# Minibinder design against a ribonuclease P protein

The target is the protein component of ribonuclease P, the enzyme that trims the 5′ ends of precursor tRNAs, from a Flavobacteriales bacterium.

Target sequence: MELNYVFPKSEKLTHQKLFDVLFKTGNRAFQYPVLAIWSYADLQHDVRAQIGFSAPKKHFKKAHDRNRIKRWIRESYRTQSGDLKNTLLQKNKQIVIHFITVKNDNISFDLIQPKIKLLLNEITEQVMNAE

The site spans a helix (His15, Leu18, Phe19, Leu22, Phe23), neighbouring strands (Arg28, Phe30, Leu35, Ile100) and loops that include Tyr32, Pro56 to His59, Lys61 and Val102. The starting binder is a helical protein of 89 residues that cannot be placed on the target with confidence.

Starting binder: MSEEDRRRLQRLKERFERAARKLEDLELVPILVIMYLGARQNADRIPEKMRDANELEREARREGNEDEVEAIQELKRFLRVYREIVRRQ

The two are predicted to dock like this:
């Protein structure tokens, strides 16, 4: 799968990171049809979190569809990430989040927006419960 | 669930993981893992996941991708056994 990232190469999702998160019970949350994987990262000091998005080409053949879903996830994140960012600031931590979307014939902004909120809440709880 | 059931599921999970690690197509790996995770969250959705897996398997066979077929078959084996165990409880 060729993942569409905005991160530096050192922050991209590798085979090893993917398998570690998925099979070793790592930092992840799942709300069908979106999987979120997160890890601690070293970002610019004024950046609490950075996101990436992947839509498998096997499920989303048209680039237009992949770009539209990417925009919906980015907008959903932008409007709903406040609590996560506040928690990260309080803990003096920085993360990257990878959102991976699987096939769903009815994907729309109305489906995506509440799913992203739930994923961010789960990630926030995981960050809060970490050391 | 019994200790025997836990060991059986662990062996099937390990078989699935080994087969998935052979895949070079990273797009299929998250799909299969999401099906695995979804089934563990809600065993009532396993018939739906099984149907999805059958479609993926047919596609992999048409393409001659033996590694994909194996990984999908290991997922299906886990799903069947997991559903059997959950329904017994």

All structures and outcomes here are computed predictions, so real binding may differ. Each design is built on the running best and compared with it.

## 1. Glu17Gln/Glu24Lys/Met35Tyr

With Glu17Gln/Glu24Lys/Met35Tyr, the modelled interface improves greatly, and the binder settles into a defined position. Its Tyr35 lies against target His59 and Val102 and hydrogen-bonds to the histidine, a good use for a ring with a polar tip. Binder Gln17 rests on target Phe23, while binder Lys24 finds no lasting partner. The individual contributions cannot be separated, and all three replacements enter the running best.

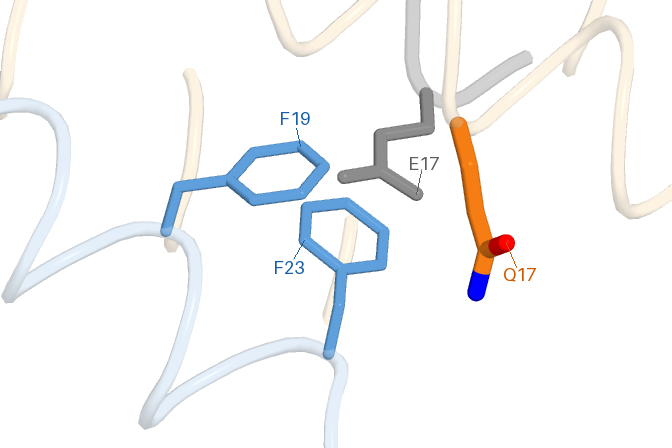
Glu17Gln near target Phe19 and Phe23, with the old side chain in gray, the new one in orange and target residues in blue. Dashes in these pictures mark polar contacts in a single prediction; the discussion ignores those that don't recur across predictions.

## 2. Arg21His/Leu28His

Arg21His/Leu28His ranks far worse, leaving no reliable placement. In the running best, binder Arg21 hydrogen-bonds to target Gln16 and leans on Phe19, and binder Leu28 lies along target Lys58. Histidine lacks arginine's reach and is more polar than leucine, so either replacement could be responsible. Neither is kept.

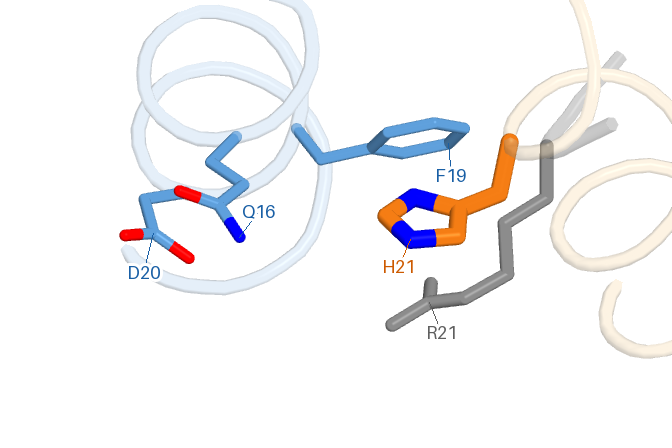
Arg21His beside target Gln16, Phe19 and Asp20.

## 3. Lys13Leu/Leu26Lys

Lys13Leu/Leu26Lys is predicted to be strongly deleterious. Binder position 13 has no stable contact in either form. Binder Leu26 sits against target His15 and Leu18, whereas lysine keeps only His15. The binder shifts, its Glu27 leaving target Pro56 for Ser54 and Lys70, and its Ile31 losing target His59 and Val102. A charge probably suits the spot beside Leu18 poorly, and the design is dropped.

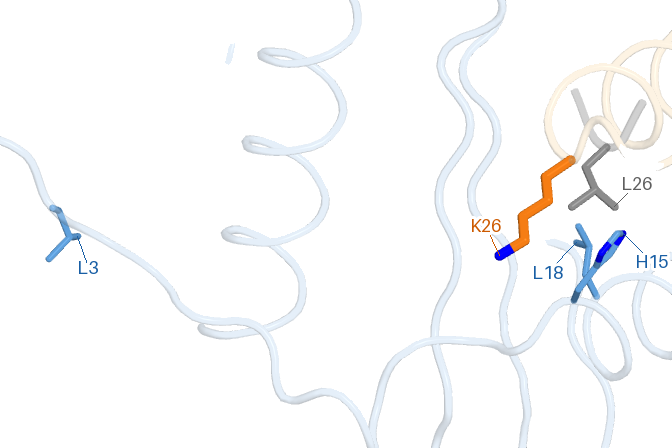
Leu26Lys with target Leu3, His15 and Leu18.

## 4. Leu26Lys/Gly38Ala/Asp52His

By the score, Leu26Lys/Gly38Ala/Asp52His is far inferior, and its binding position is uncertain. Beforehand, binder Gly38 only grazes target Phe30 and Tyr32, and binder Asp52 has no consistent partner. The leading suspect is therefore the removal of binder Leu26 from target His15 and Leu18. The running best stands.

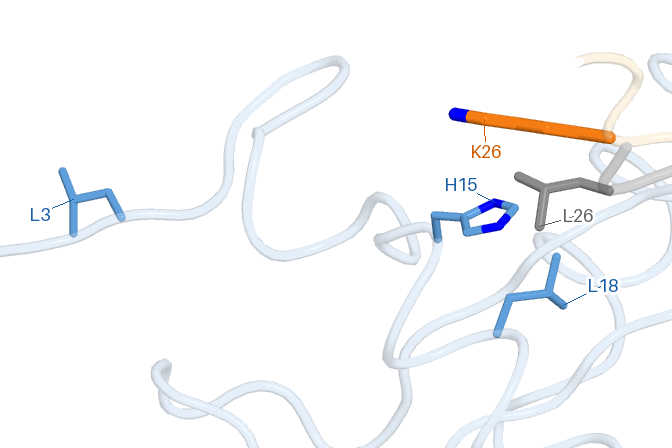
Leu26Lys next to target Leu3, His15 and Leu18.

## 5. Leu26Lys/Gly38Ala

The modelled interface deteriorates sharply under Leu26Lys/Gly38Ala, so the previous setback does not require Asp52His. The binder moves, leaving its Lys26 without a partner and its Ala38 just brushing target Arg28. As in design 3, binder Glu27 pairs with target Lys70, and binder Ile31 leaves target His59 and Val102. A similar displacement with a different companion replacement points to Leu26Lys. Nothing is carried forward.

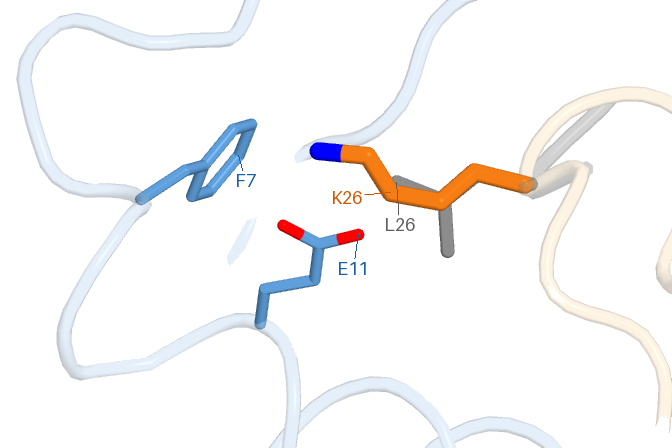
Leu26Lys near target Phe7 and Glu11, with the old binder overlaid on the new pose.

## 6. Gln17Asp/Glu68Ser

Gln17Asp/Glu68Ser is predicted to be very harmful, and no dependable complex emerges. Binder Gln17 had rested on target Phe23, while binder Glu68 made only glancing contact with target Lys58. An acid may be a poor neighbour for the phenylalanine ring, which would also fit the starting binder's Glu17, although neither case isolates that position. Both replacements are discarded.

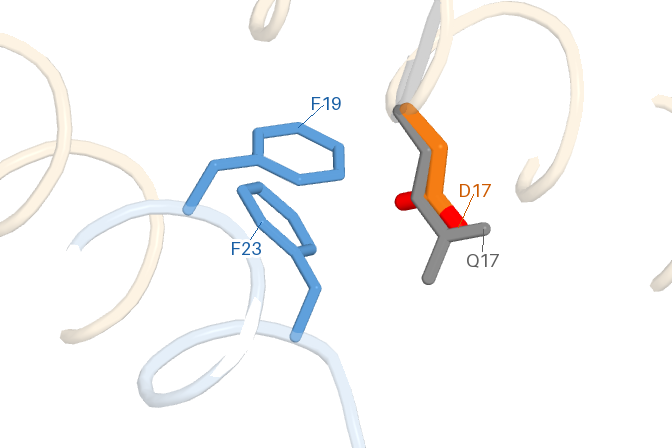
Gln17Asp near target Phe19 and Phe23, with the variant overlaid on the earlier pose.

## 7. Pro30Ala/Gly38Ala

Pro30Ala/Gly38Ala is predicted to be beneficial. Binder Ala30 keeps the proline's contact with target Ile100 but gives up Leu3. Binder Ala38 now sits properly against target Phe30 and Tyr32, which glycine scarcely reached. Elsewhere, binder Leu23 gains a backbone hydrogen bond to target His15 and binder Glu59 a salt bridge to target Lys58, while binder Ile34 loses target Tyr32.

Alanine favours a helix more than proline or glycine does, so the pair may also steady the binder's second helix. This becomes the running best, and the result further implicates Leu26Lys in designs 4 and 5.

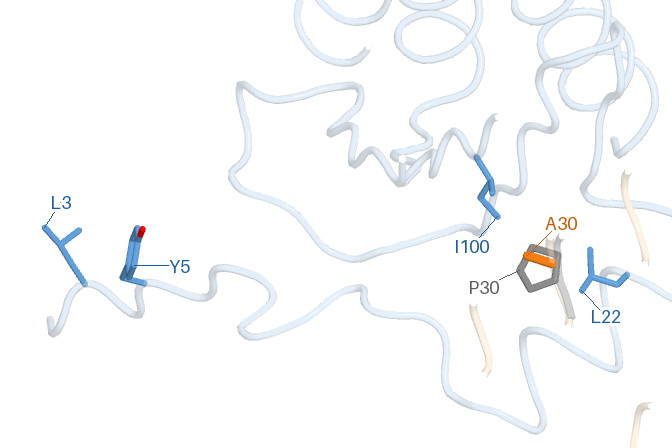
Pro30Ala among target Leu3, Tyr5, Leu22 and Ile100.

## 8. Leu26His/Arg45Phe

Leu26His/Arg45Phe ranks worse. Binder His26 retains target His15 and Leu18 and adds a hydrogen bond to His15, and binder Phe45 lies on target Tyr32 as the arginine did. The salt bridge from binder Glu59 to target Lys61 disappears. The contacts do not clearly explain the decline, though the new hydrogen bond may not repay the loss of leucine's nonpolar surface. The pair is not kept.

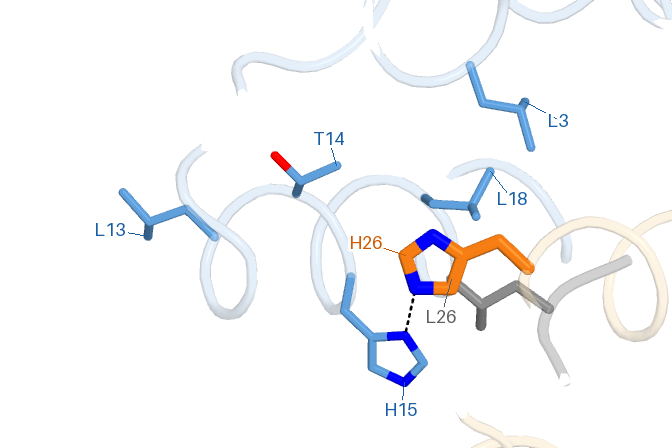
Leu26His with target Leu3, Leu13, Thr14, His15 and Leu18.

## 9. Gln17His/Ala38Leu

Gln17His/Ala38Leu is predicted to be neutral. Binder His17 spreads from target Phe23 onto Phe19 and Leu22, and binder Leu38 still meets target Phe30 and Tyr32. Binder Asp25 gains a salt bridge to target Lys58, but binder Ala30 loses target Ile100 and binder Tyr35 loses target Val102. The larger side chains seem to trade central contacts for others, and the running best is unchanged.

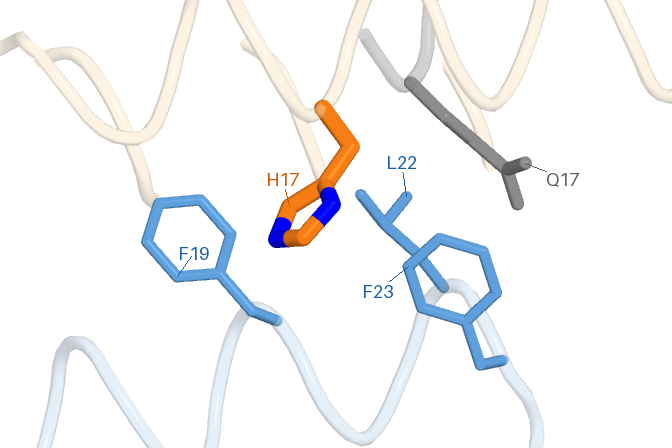
Gln17His against target Phe19, Leu22 and Phe23.

## 10. Glu27Asp/Leu37Met

Glu27Asp/Leu37Met is inferior by the score. Binder Asp27 preserves both the contact with target Pro56 and the hydrogen bond to the Lys57 backbone. Binder Met37 reaches beyond target Phe30 to Val21, Arg28 and Leu35. Target Lys58 gains binder Asp25 and loses binder Leu56. The cause is not evident from these contacts, and touching more residues evidently need not help. The design is set aside.

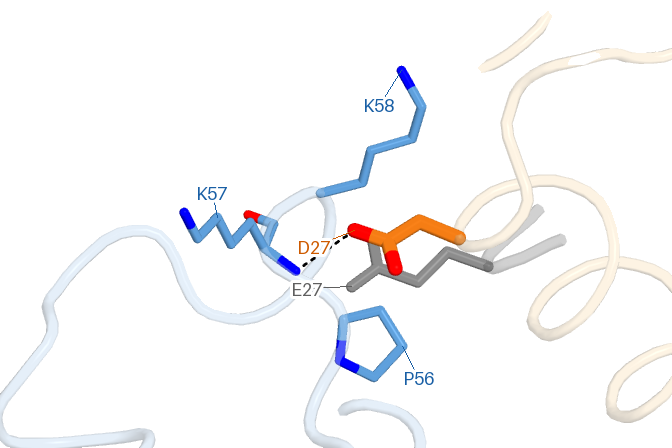
Glu27Asp beside target Pro56, Lys57 and Lys58.

## 11. Leu28Asp/Tyr35Thr/Leu56Tyr

Leu28Asp/Tyr35Thr/Leu56Tyr makes the modelled interface deteriorate severely. Binder Thr35 loses the tyrosine's hold on target His59 and Val102, presumably because it is too short. Binder Asp28 leaves target Lys58 despite their opposite charges and only skims Lys57, while binder Tyr56 stays on Lys58. The binder slips, separating its Ile31 from target Val102 and its Ile34 from target Phe30. Positions 28 and 35 are the likelier causes, and none of the three is kept.

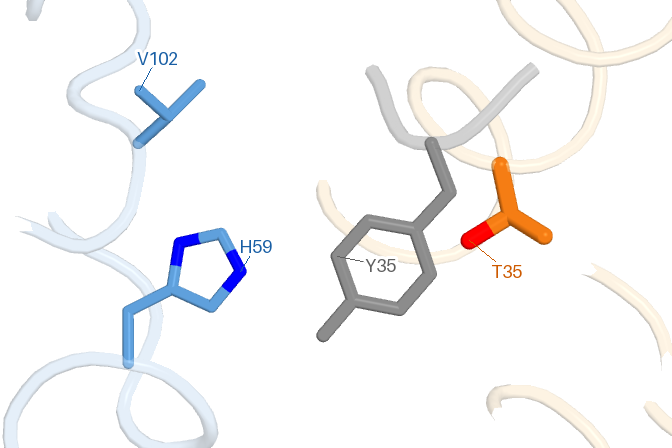
Tyr35Thr near target His59 and Val102.

## 12. Leu26Lys/Leu28Arg/Tyr35Met

Leu26Lys/Leu28Arg/Tyr35Met ranks much worse, with no trustworthy placement. It puts positive charges where binder leucines met target Leu18 and Lys58, and the latter could repel arginine. Methionine also lacks the hydroxyl that binder Tyr35 offers to target His59. Any of these could account for the result, and the running best remains.

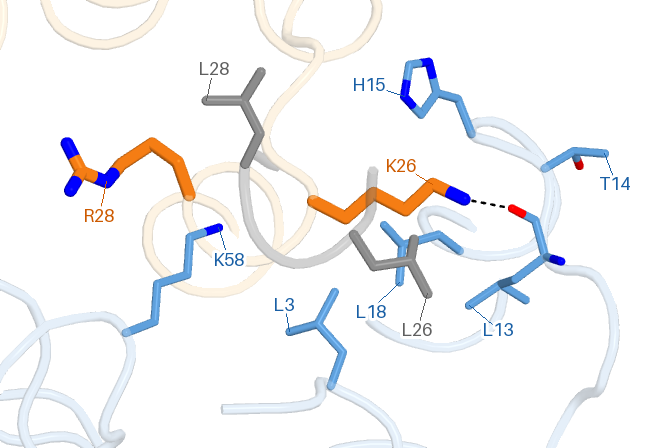
Leu26Lys and Leu28Arg with target Leu3, Leu13, Thr14, His15, Leu18 and Lys58.

## 13. Leu26Ser/Leu37Trp

Leu26Ser/Leu37Trp is predicted to be highly deleterious, and the binder loses its defined position. A small, polar serine probably cannot cover target His15 and Leu18 as binder Leu26 does. Tryptophan may also be too bulky where binder Leu37 meets target Phe30. Both are rejected.

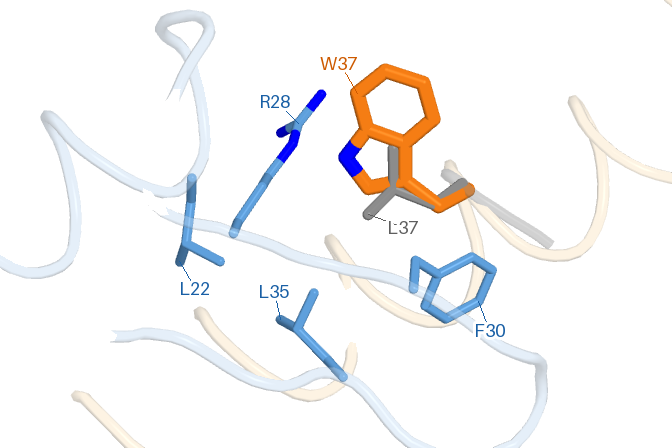
Leu37Trp near target Leu22, Arg28, Phe30 and Leu35, with the variant overlaid on the earlier pose.

## 14. Arg21Trp/Ala30Val/Lys49Val

Arg21Trp/Ala30Val/Lys49Val is predicted to be harmless but brings no gain. Binder Trp21 keeps target Phe19 and adds Gln16 and His15, the latter with a backbone hydrogen bond. Binder Val30 extends from target Ile100 to Met1 and Leu18. However, binder Val49 cannot make lysine's hydrogen bond to target Tyr32, binder Ile34 loses target Ile100, and binder Arg45 approaches the like-charged target Lys115. Gains and losses appear to cancel, so the running best holds.

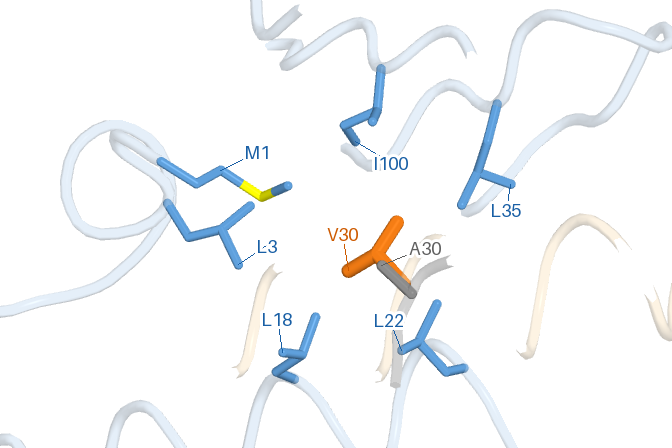
Ala30Val among target Met1, Leu3, Leu18, Leu22, Leu35 and Ile100.

## 15. Arg21Met/Val33Tyr/Glu59Tyr

Arg21Met/Val33Tyr/Glu59Tyr is predicted to be harmful. Binder Met21 still rests on target Phe19. Binder Tyr33 keeps target Leu22, adds Phe23 and Arg28, and hydrogen-bonds to Arg28 and the Leu22 backbone. Binder Tyr59 forfeits the salt bridges to target Lys58 and Lys61, although binder Asp25 picks up Lys58. The lost charge pairing or the bulk at position 33 may outweigh the new contacts. The design is not retained.

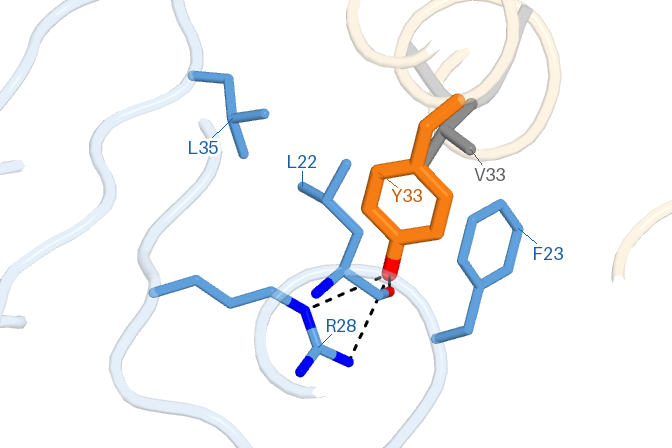
Val33Tyr with target Leu22, Phe23, Arg28 and Leu35.

## 16. Gln10Glu/Arg45Tyr/Lys49Val

Gln10Glu/Arg45Tyr/Lys49Val ranks about level with the running best, which stays in place. Binder position 10 has no lasting contact either way. Binder Tyr45 and Val49 both lie against target Tyr32, without the lysine's hydrogen bond. Binder Glu59 loses its salt bridges, while binder Asp25 pairs with target Lys58 and binder Gln41 hydrogen-bonds to the target Phe30 backbone. These peripheral interactions appear to be exchangeable.

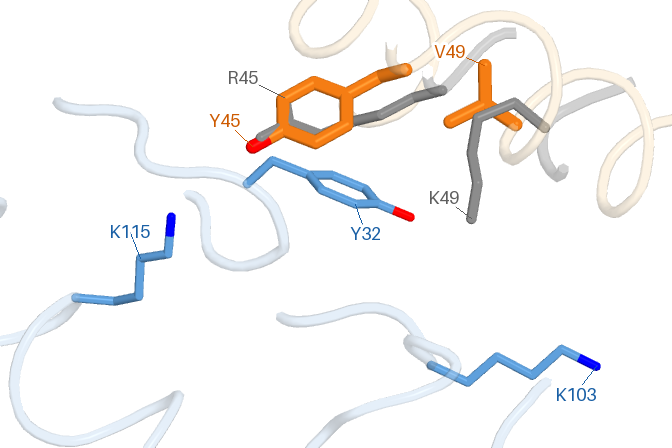
Arg45Tyr and Lys49Val near target Tyr32, Lys103 and Lys115.

## What the target wants from a binder

The overall best is design 7, which carries Glu17Gln/Glu24Lys/Pro30Ala/Met35Tyr/Gly38Ala. It ranks far better than the start and has a confidently predicted interface.

Final binder: MSEEDRRRLQRLKERFQRAARKLKDLELVAILVIYYLAARQNADRIPEKMRDANELEREARREGNEDEVEAIQELKRFLRVYREIVRRQ

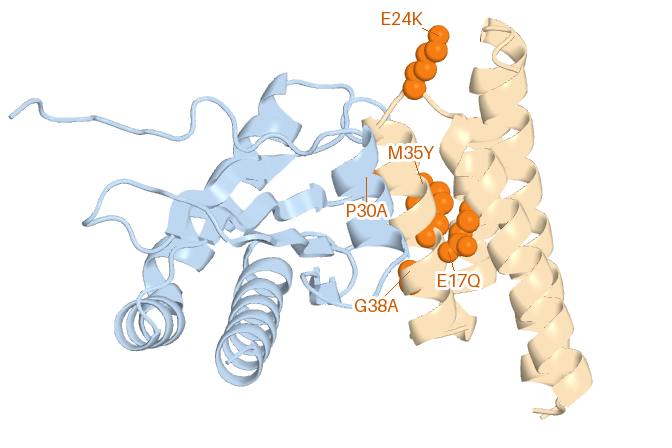
The final complex, with the target in pale blue, the binder in pale orange and side chains that differ from the start as orange spheres.

The predictions favour a largely nonpolar helix laid across the site, though every inference rests on combined replacements. The binder's second helix carries the interface. It offers Leu26 to target His15 and Leu18, Leu28 to target Lys58, and Tyr35 to target His59 and Val102. Between these, binder Ile31 spans target Pro56, Lys58, His59 and Val102, and binder Ile34 covers target Phe30, Leu35, Ile100 and Val102. Binder Glu27 supplies a hydrogen bond to the target Lys57 backbone.

Alanines at binder positions 30 and 38 are favoured, as a pair, over proline and glycine, and designs with larger nonpolar residues there gain nothing. An uncharged residue at binder position 17 appears to suit target Phe23. The edges are more forgiving: several side chains can meet target Tyr32, and an acid near target Lys58 can come from binder position 25 or 59.

The predictions argue against polar or charged residues at binder positions 26 and 28, against giving up Tyr35, and more tentatively against an acid at 17. Added bulk at 33 or 37 appears only in designs that rank worse, even when it makes new contacts.